Scientist: What surface does this minibinder cover on its target, the phage gp6-like head-tail connector protein?

The target sequence is: MTYATTAELRNFLRLGRPYVDEEEAEAALLLDLAGGVIEDATGQSLELSTDTVTLDGPTRSDRERPGRNGSRRLLLPRWPVVGVESVTLLDVDGDDQVLEFGRDRDYTWSASGILTRVGADWPDGDQVVEAVVTAGYTVLPRGVKRIELRLAAAGWGNPEGLTAESLGDHSKSYAAETLGMELSDADKKTLGLYRART

The starting binder, 76 residues long, is: SLEDLAKMLKQVIMTYNQIVFHKEELAKAIKKGDKGKEDDLKDDIGLVEHQLVLQVIMFIEEVEADPEAMEIIRNN

Colleague: Its first and second helices lie across a patch of target loops, strands and helices, where nonpolar side chains mix with arginines and exposed backbone. The structures are computed, so every effect on binding is a prediction rather than a measurement.

Scientist: Let's compare each mutant with the best design so far, the parent. What does L41S do in the binder's second helix?

Colleague: It reduces predicted binding, so leucine stays. L41 has no consistent contact with the target, and the serine mutant cannot be placed reliably, which leaves the loss unexplained.

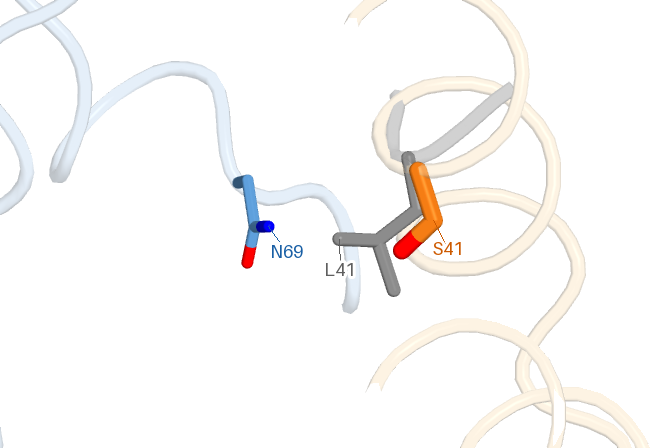
L41S laid onto the earlier design's pose near target N69, with the old side chain gray, the new one orange and target residues blue. These views use one predicted model apiece and draw its polar contacts as dashes; the discussion ignores those that don't recur across predictions.

Scientist: And M8Y, in the first helix?

Colleague: That mutant is expected to be a weaker binder and is set aside. Methionine rests against target V139, while tyrosine gives no dependable binding arrangement. A rigid ring may fit poorly where a flexible chain can adapt.

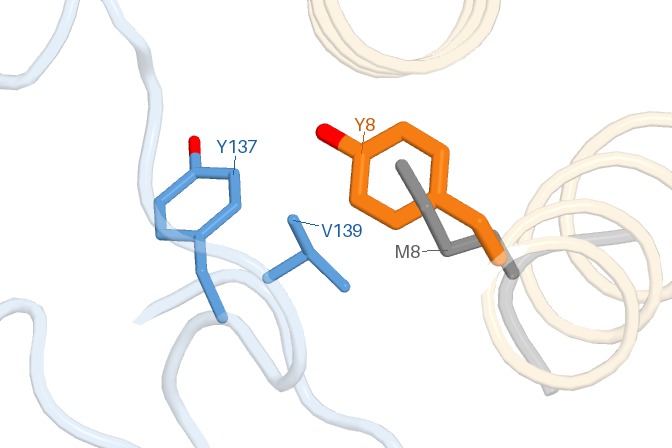
M8Y beside target Y137 and V139.

Scientist: What happens with M58N, in the second helix?

Colleague: Predicted binding is greatly improved, and this becomes the parent. Methionine touches target Y137 and P141, whereas asparagine keeps only P141. Elsewhere, binder A65 meets target R142, and binder D40 loses its salt bridge to target R68. A shorter, polar side chain may suit this loop, though the contacts hardly explain so large a gain.

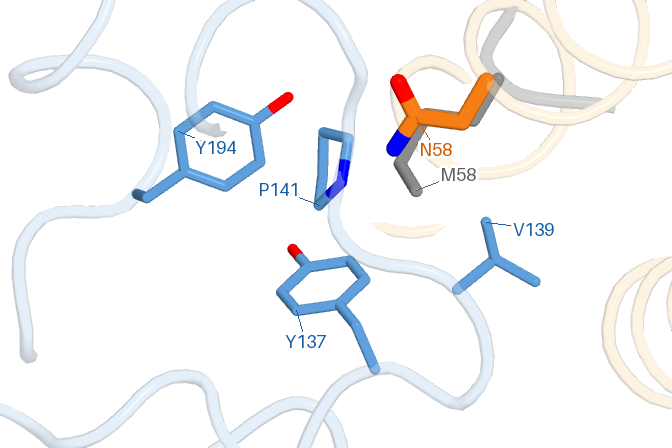
M58N with target Y137, V139, P141 and Y194.

Scientist: How about E25D in the first helix together with D39N in the second?

Colleague: The pair improves predicted binding, and both are carried forward. E25 has no lasting partner, but the shorter aspartate forms a salt bridge with target R103. D39 only grazes target G67, while asparagine hydrogen-bonds to that backbone and lies against target R68. Unlike a carboxylate, its amide can donate a hydrogen bond. Binder E24 also pairs with target R103, although binder K28 brings a positive charge near that arginine. Neither mutation can be credited alone.

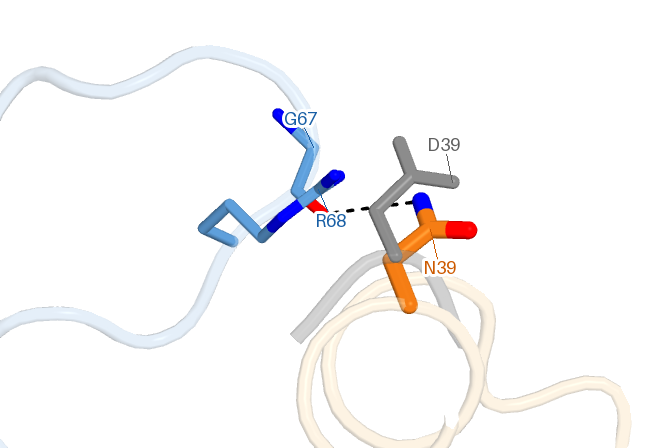
D39N next to target G67 and R68.

Scientist: What comes of Q18Y, in the first helix?

Colleague: A much weaker binder is expected, so the parent stands. Glutamine hydrogen-bonds to the backbone of target W109 and A111 and touches S110 between them. Tyrosine keeps only the S110 contact, and binder N39 loses its bond to target G67. The bulky ring probably cannot reproduce the amide's bonding geometry.

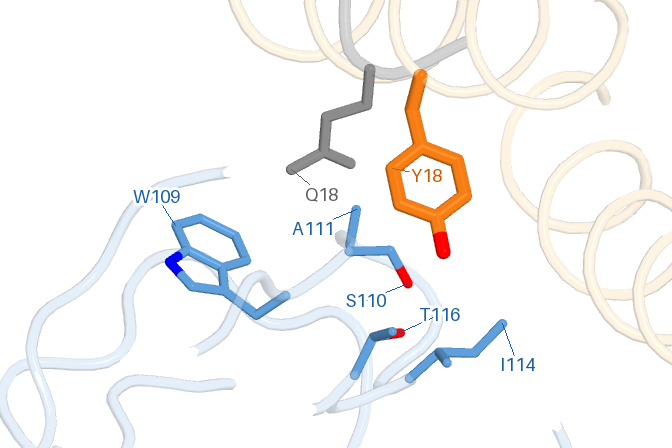
Q18Y among target W109, S110, A111, I114 and T116.

Scientist: Further along that helix, what about E24S?

Colleague: Predicted binding is essentially unchanged, and E24 is retained. Serine gives up the salt bridge to target R103 and finds no steady replacement. That bridge seems dispensable, perhaps because binder D25 pairs with the same arginine.

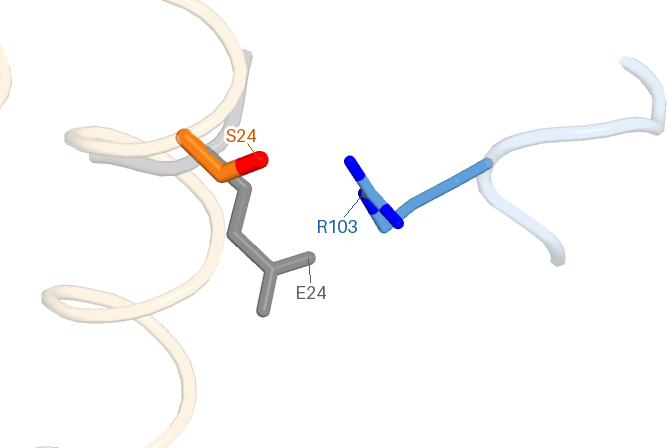
E24S near target R103.

Scientist: How does Q51V fare in the second helix?

Colleague: It is expected to be a stronger binder and takes over as the parent. Valine keeps glutamine's contacts with target W79, P80 and A111 and adds S112. A compact hydrophobic group plausibly fits these largely nonpolar neighbors better than an amide does.

Other contacts shift too. Binder D4 and M8 now touch target T138, and binder N58 hydrogen-bonds to the backbone of target V139. Binder E24 loses its bridge to target R103, and binder D40 no longer packs against target N69.

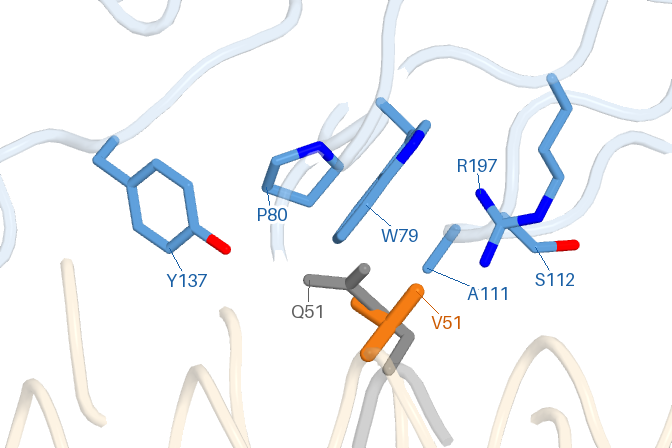
Q51V with target W79, P80, A111, S112, Y137 and R197.

Scientist: Back in the first helix, what does Q18L give?

Colleague: Reduced predicted binding, so glutamine stays. Leucine lies against target S110 and A111, but its side chain cannot make the backbone hydrogen bonds. Binder L47 and E62 gain packing against target S112 and R142, respectively, while binder D4 and M8 leave target T138 and binder T15 leaves target A111. As with tyrosine, packing seems a poor substitute for the amide's bonds.

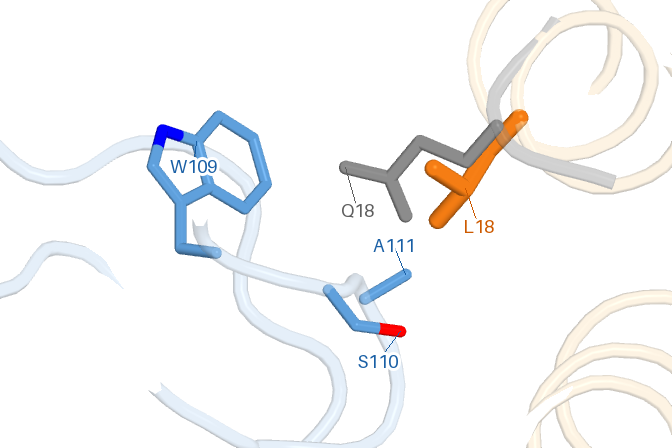
Q18L alongside target W109, S110 and A111.

Scientist: And F21L, a turn further on?

Colleague: Predicted binding is about the same, and the parent keeps phenylalanine. Either side chain leans on target R103, suggesting that this contact does not require an aromatic ring.

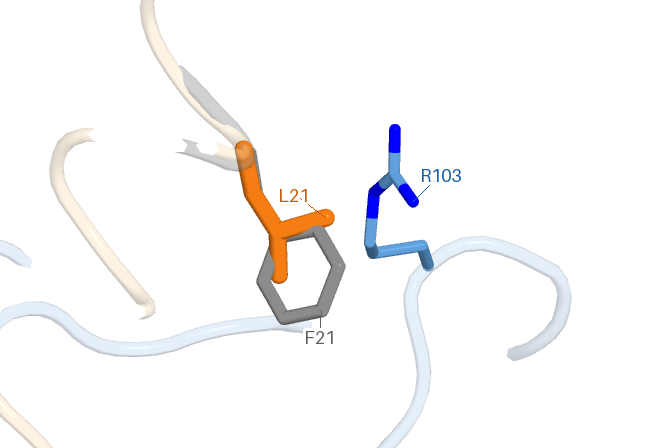
F21L beside target R103.

Scientist: What is the effect of K7R, early in the first helix?

Colleague: It leaves predicted binding practically unchanged and is not adopted. Lysine and arginine are both long and positive, and both rest against target T138, with no new partner for arginine.

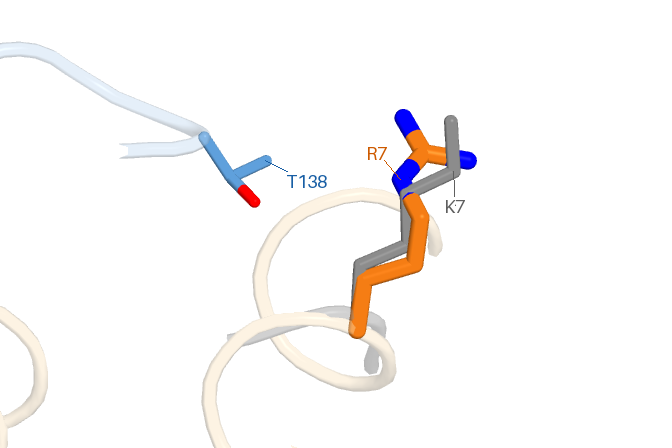
K7R next to target T138.

Scientist: What about L47D, in the middle of the second helix?

Colleague: That mutant is expected to bind about as well as the parent, which keeps leucine. Aspartate preserves the packing against target R197 and adds a salt bridge to it. The cost of stripping water from the charges may offset their attraction.

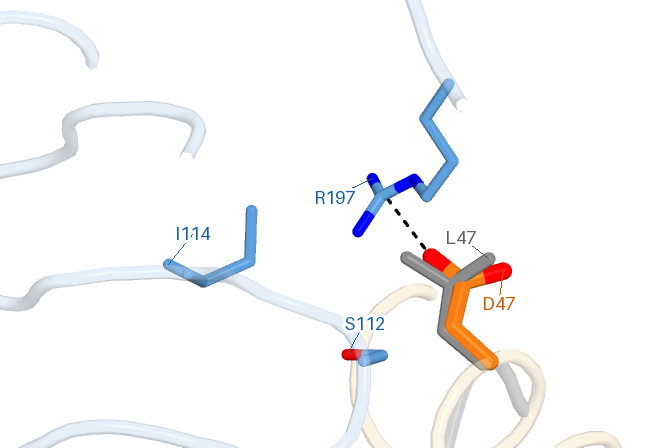
L47D with target S112, I114 and R197.

Scientist: A turn along, how does V51W compare?

Colleague: Predicted binding is reduced, and valine remains. Tryptophan still touches target W79 and P80 and reaches Y137, but gives up A111 and S112. Binder D4 and M8 lose target T138, and binder T15 loses target A111. In exchange, binder E24 regains its bridge to target R103, and binder E62 and A65 pack against target R142. The large ring may be nudging the helices out of their favored seating.

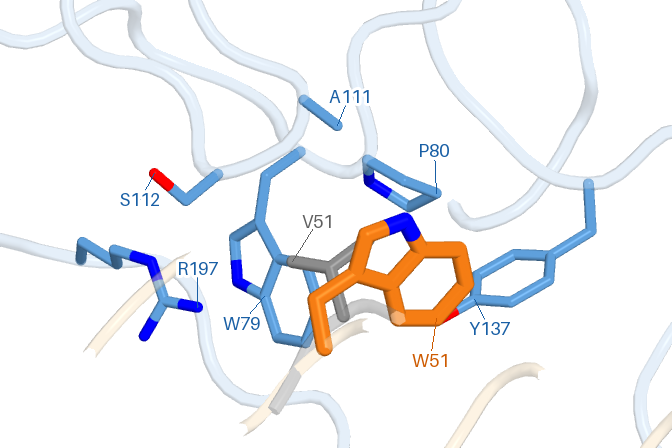
V51W among target W79, P80, A111, S112, Y137 and R197.

Scientist: What does D43E do on the same helix?

Colleague: There is no real change in predicted binding, so the parent stays. Aspartate forms a salt bridge with target R68, and the longer glutamate reaches target R65 as well. Extra pairing between such flexible side chains may be worth little.

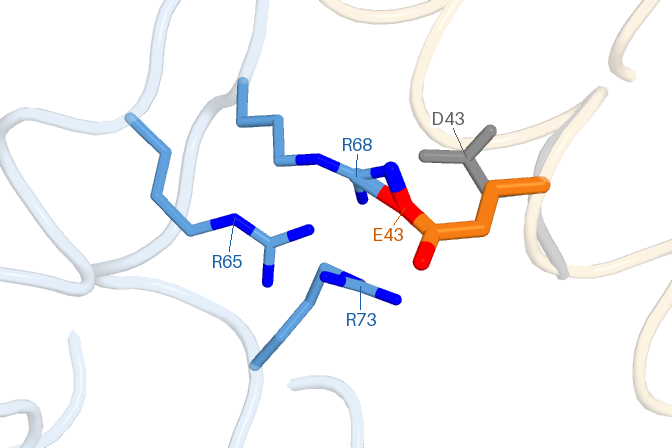
D43E near target R65, R68 and R73.

Scientist: And the same exchange a turn earlier, D40E?

Colleague: Predicted binding is roughly unchanged, and D40 is kept. Aspartate touches target R68 and R73, forms a salt bridge with R68 and hydrogen-bonds to the backbone of target N69. Glutamate packs and pairs with R73 alone. Binder N39 also loses its hold on target G67 and R68, and binder D43 its bridge to R68, so this loop's network appears replaceable.

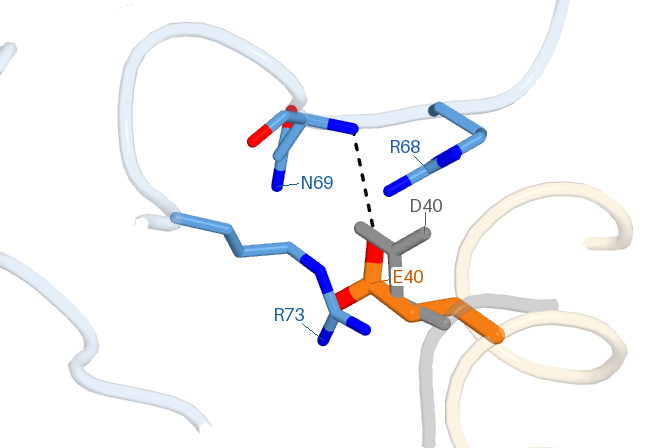
D40E with target R68, N69 and R73.

Scientist: Near the binder's N-terminus, what follows from D4H?

Colleague: Neither a stronger nor a weaker binder is expected, and the mutation is left behind. Histidine sits against target T138 and V139 just as aspartate does, so the negative charge seems unnecessary.

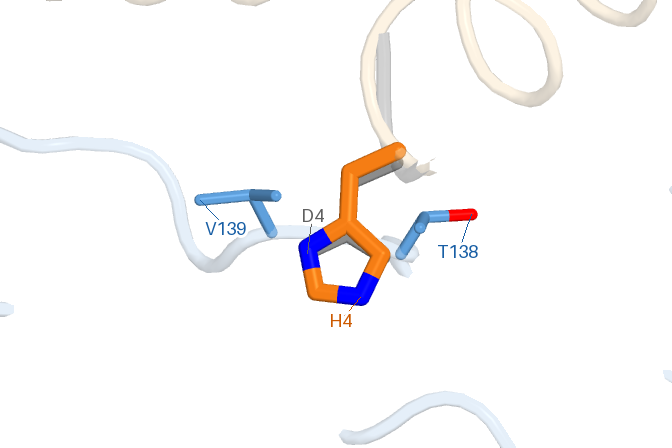
D4H beside target T138 and V139.

Scientist: What if Q18V and N58F come together, one on each helix?

Colleague: Predicted binding is sharply reduced, and neither is kept. In the parent, Q18 bonds to the backbone of target W109 and A111, and N58 to that of target V139. The mutant has no trustworthy modeled placement. Neither new side chain can form such bonds, which is a plausible cause, but their effects cannot be separated.

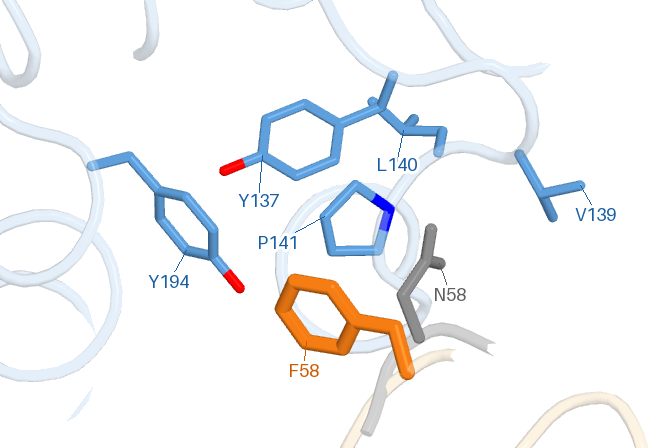
N58F with target Y137, V139, L140, P141 and Y194.

Scientist: How does the charge reversal D44K turn out, in the second helix?

Colleague: Predicted binding stays about level, so aspartate remains. Its salt bridge to target R73 gives way to like charges sitting close together, yet lysine packs against target R73 and I114 and hydrogen-bonds to target T116. Binder D40 picks up a bridge to R73 and a backbone bond to target G67. Binder N39 trades its G67 bond and R68 contact for simple packing against G67, and binder F21 leaves target R103. The gains and losses may cancel.

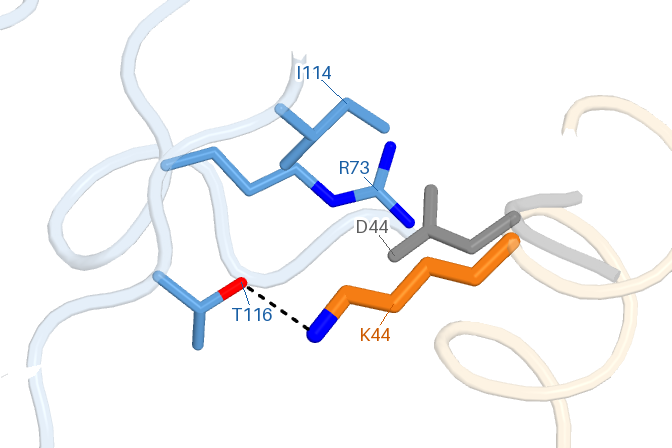
D44K near target R73, I114 and T116.

Scientist: And D40Q with L47Q, both on that helix?

Colleague: Together they leave predicted binding much as it is, and neither is carried forward. Q40 still touches target R73 but lacks aspartate's links to target R68 and N69, and binder N39 loses target G67 and R68. Q47 keeps leucine's packing against target R197 and adds a hydrogen bond to it. Both positions seem tolerant, though opposing effects could be hidden in the pair.

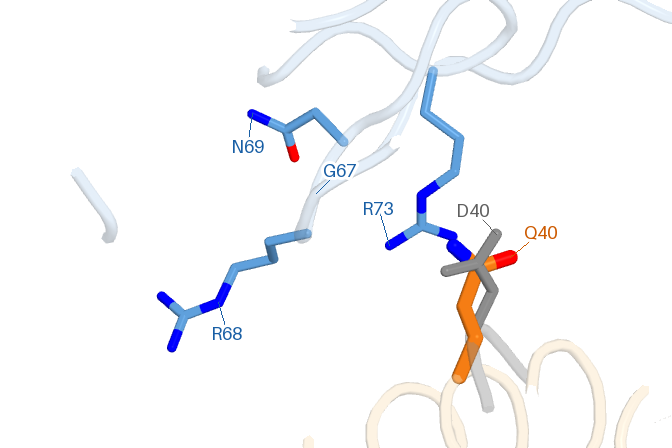
D40Q with target G67, R68, N69 and R73.

Scientist: Which design comes out best overall?

Colleague: The one carrying E25D, D39N, Q51V and M58N. It is expected to be a much stronger binder than the start, and its interface is modeled with confidence.

Its sequence is: SLEDLAKMLKQVIMTYNQIVFHKEDLAKAIKKGDKGKENDLKDDIGLVEHVLVLQVINFIEEVEADPEAMEIIRNN

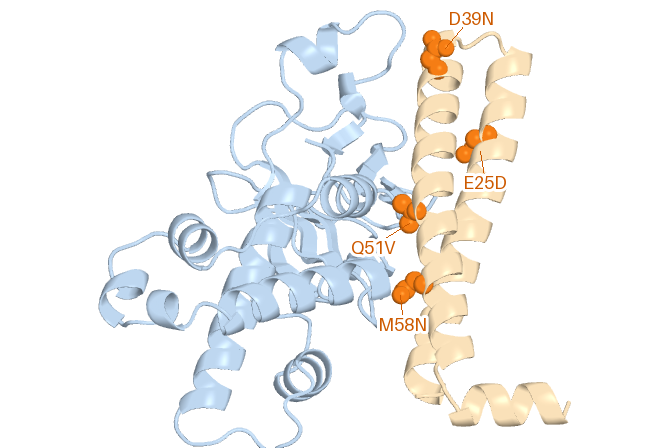
The whole final complex, with the target pale blue, the binder pale orange and the side chains that differ from the start as orange spheres.

Scientist: So what does this target want from a binder?

Colleague: The predictions favor amides that can bond to its exposed backbone: glutamine at binder position 18 for target W109 and A111, and asparagine at 58 for target V139. They favor a compact hydrophobic residue at binder position 51, against target W79 and P80, with binder H50 and L54 also covering W79 and target L193. Methionine is preferred to tyrosine at binder position 8. Binder D25 and N39 are favored as a pair, facing target R103 and the G67 loop, and binder L41 is worth keeping, for unclear reasons.

Binder positions 4, 7, 21, 24, 40, 43, 44 and 47 tolerate the substitutions tried, and an extra salt bridge to the target's arginines need not improve predicted binding. The changes to avoid are trading the backbone-binding amides for nonpolar or aromatic side chains, and placing large rings at binder positions 8 or 51.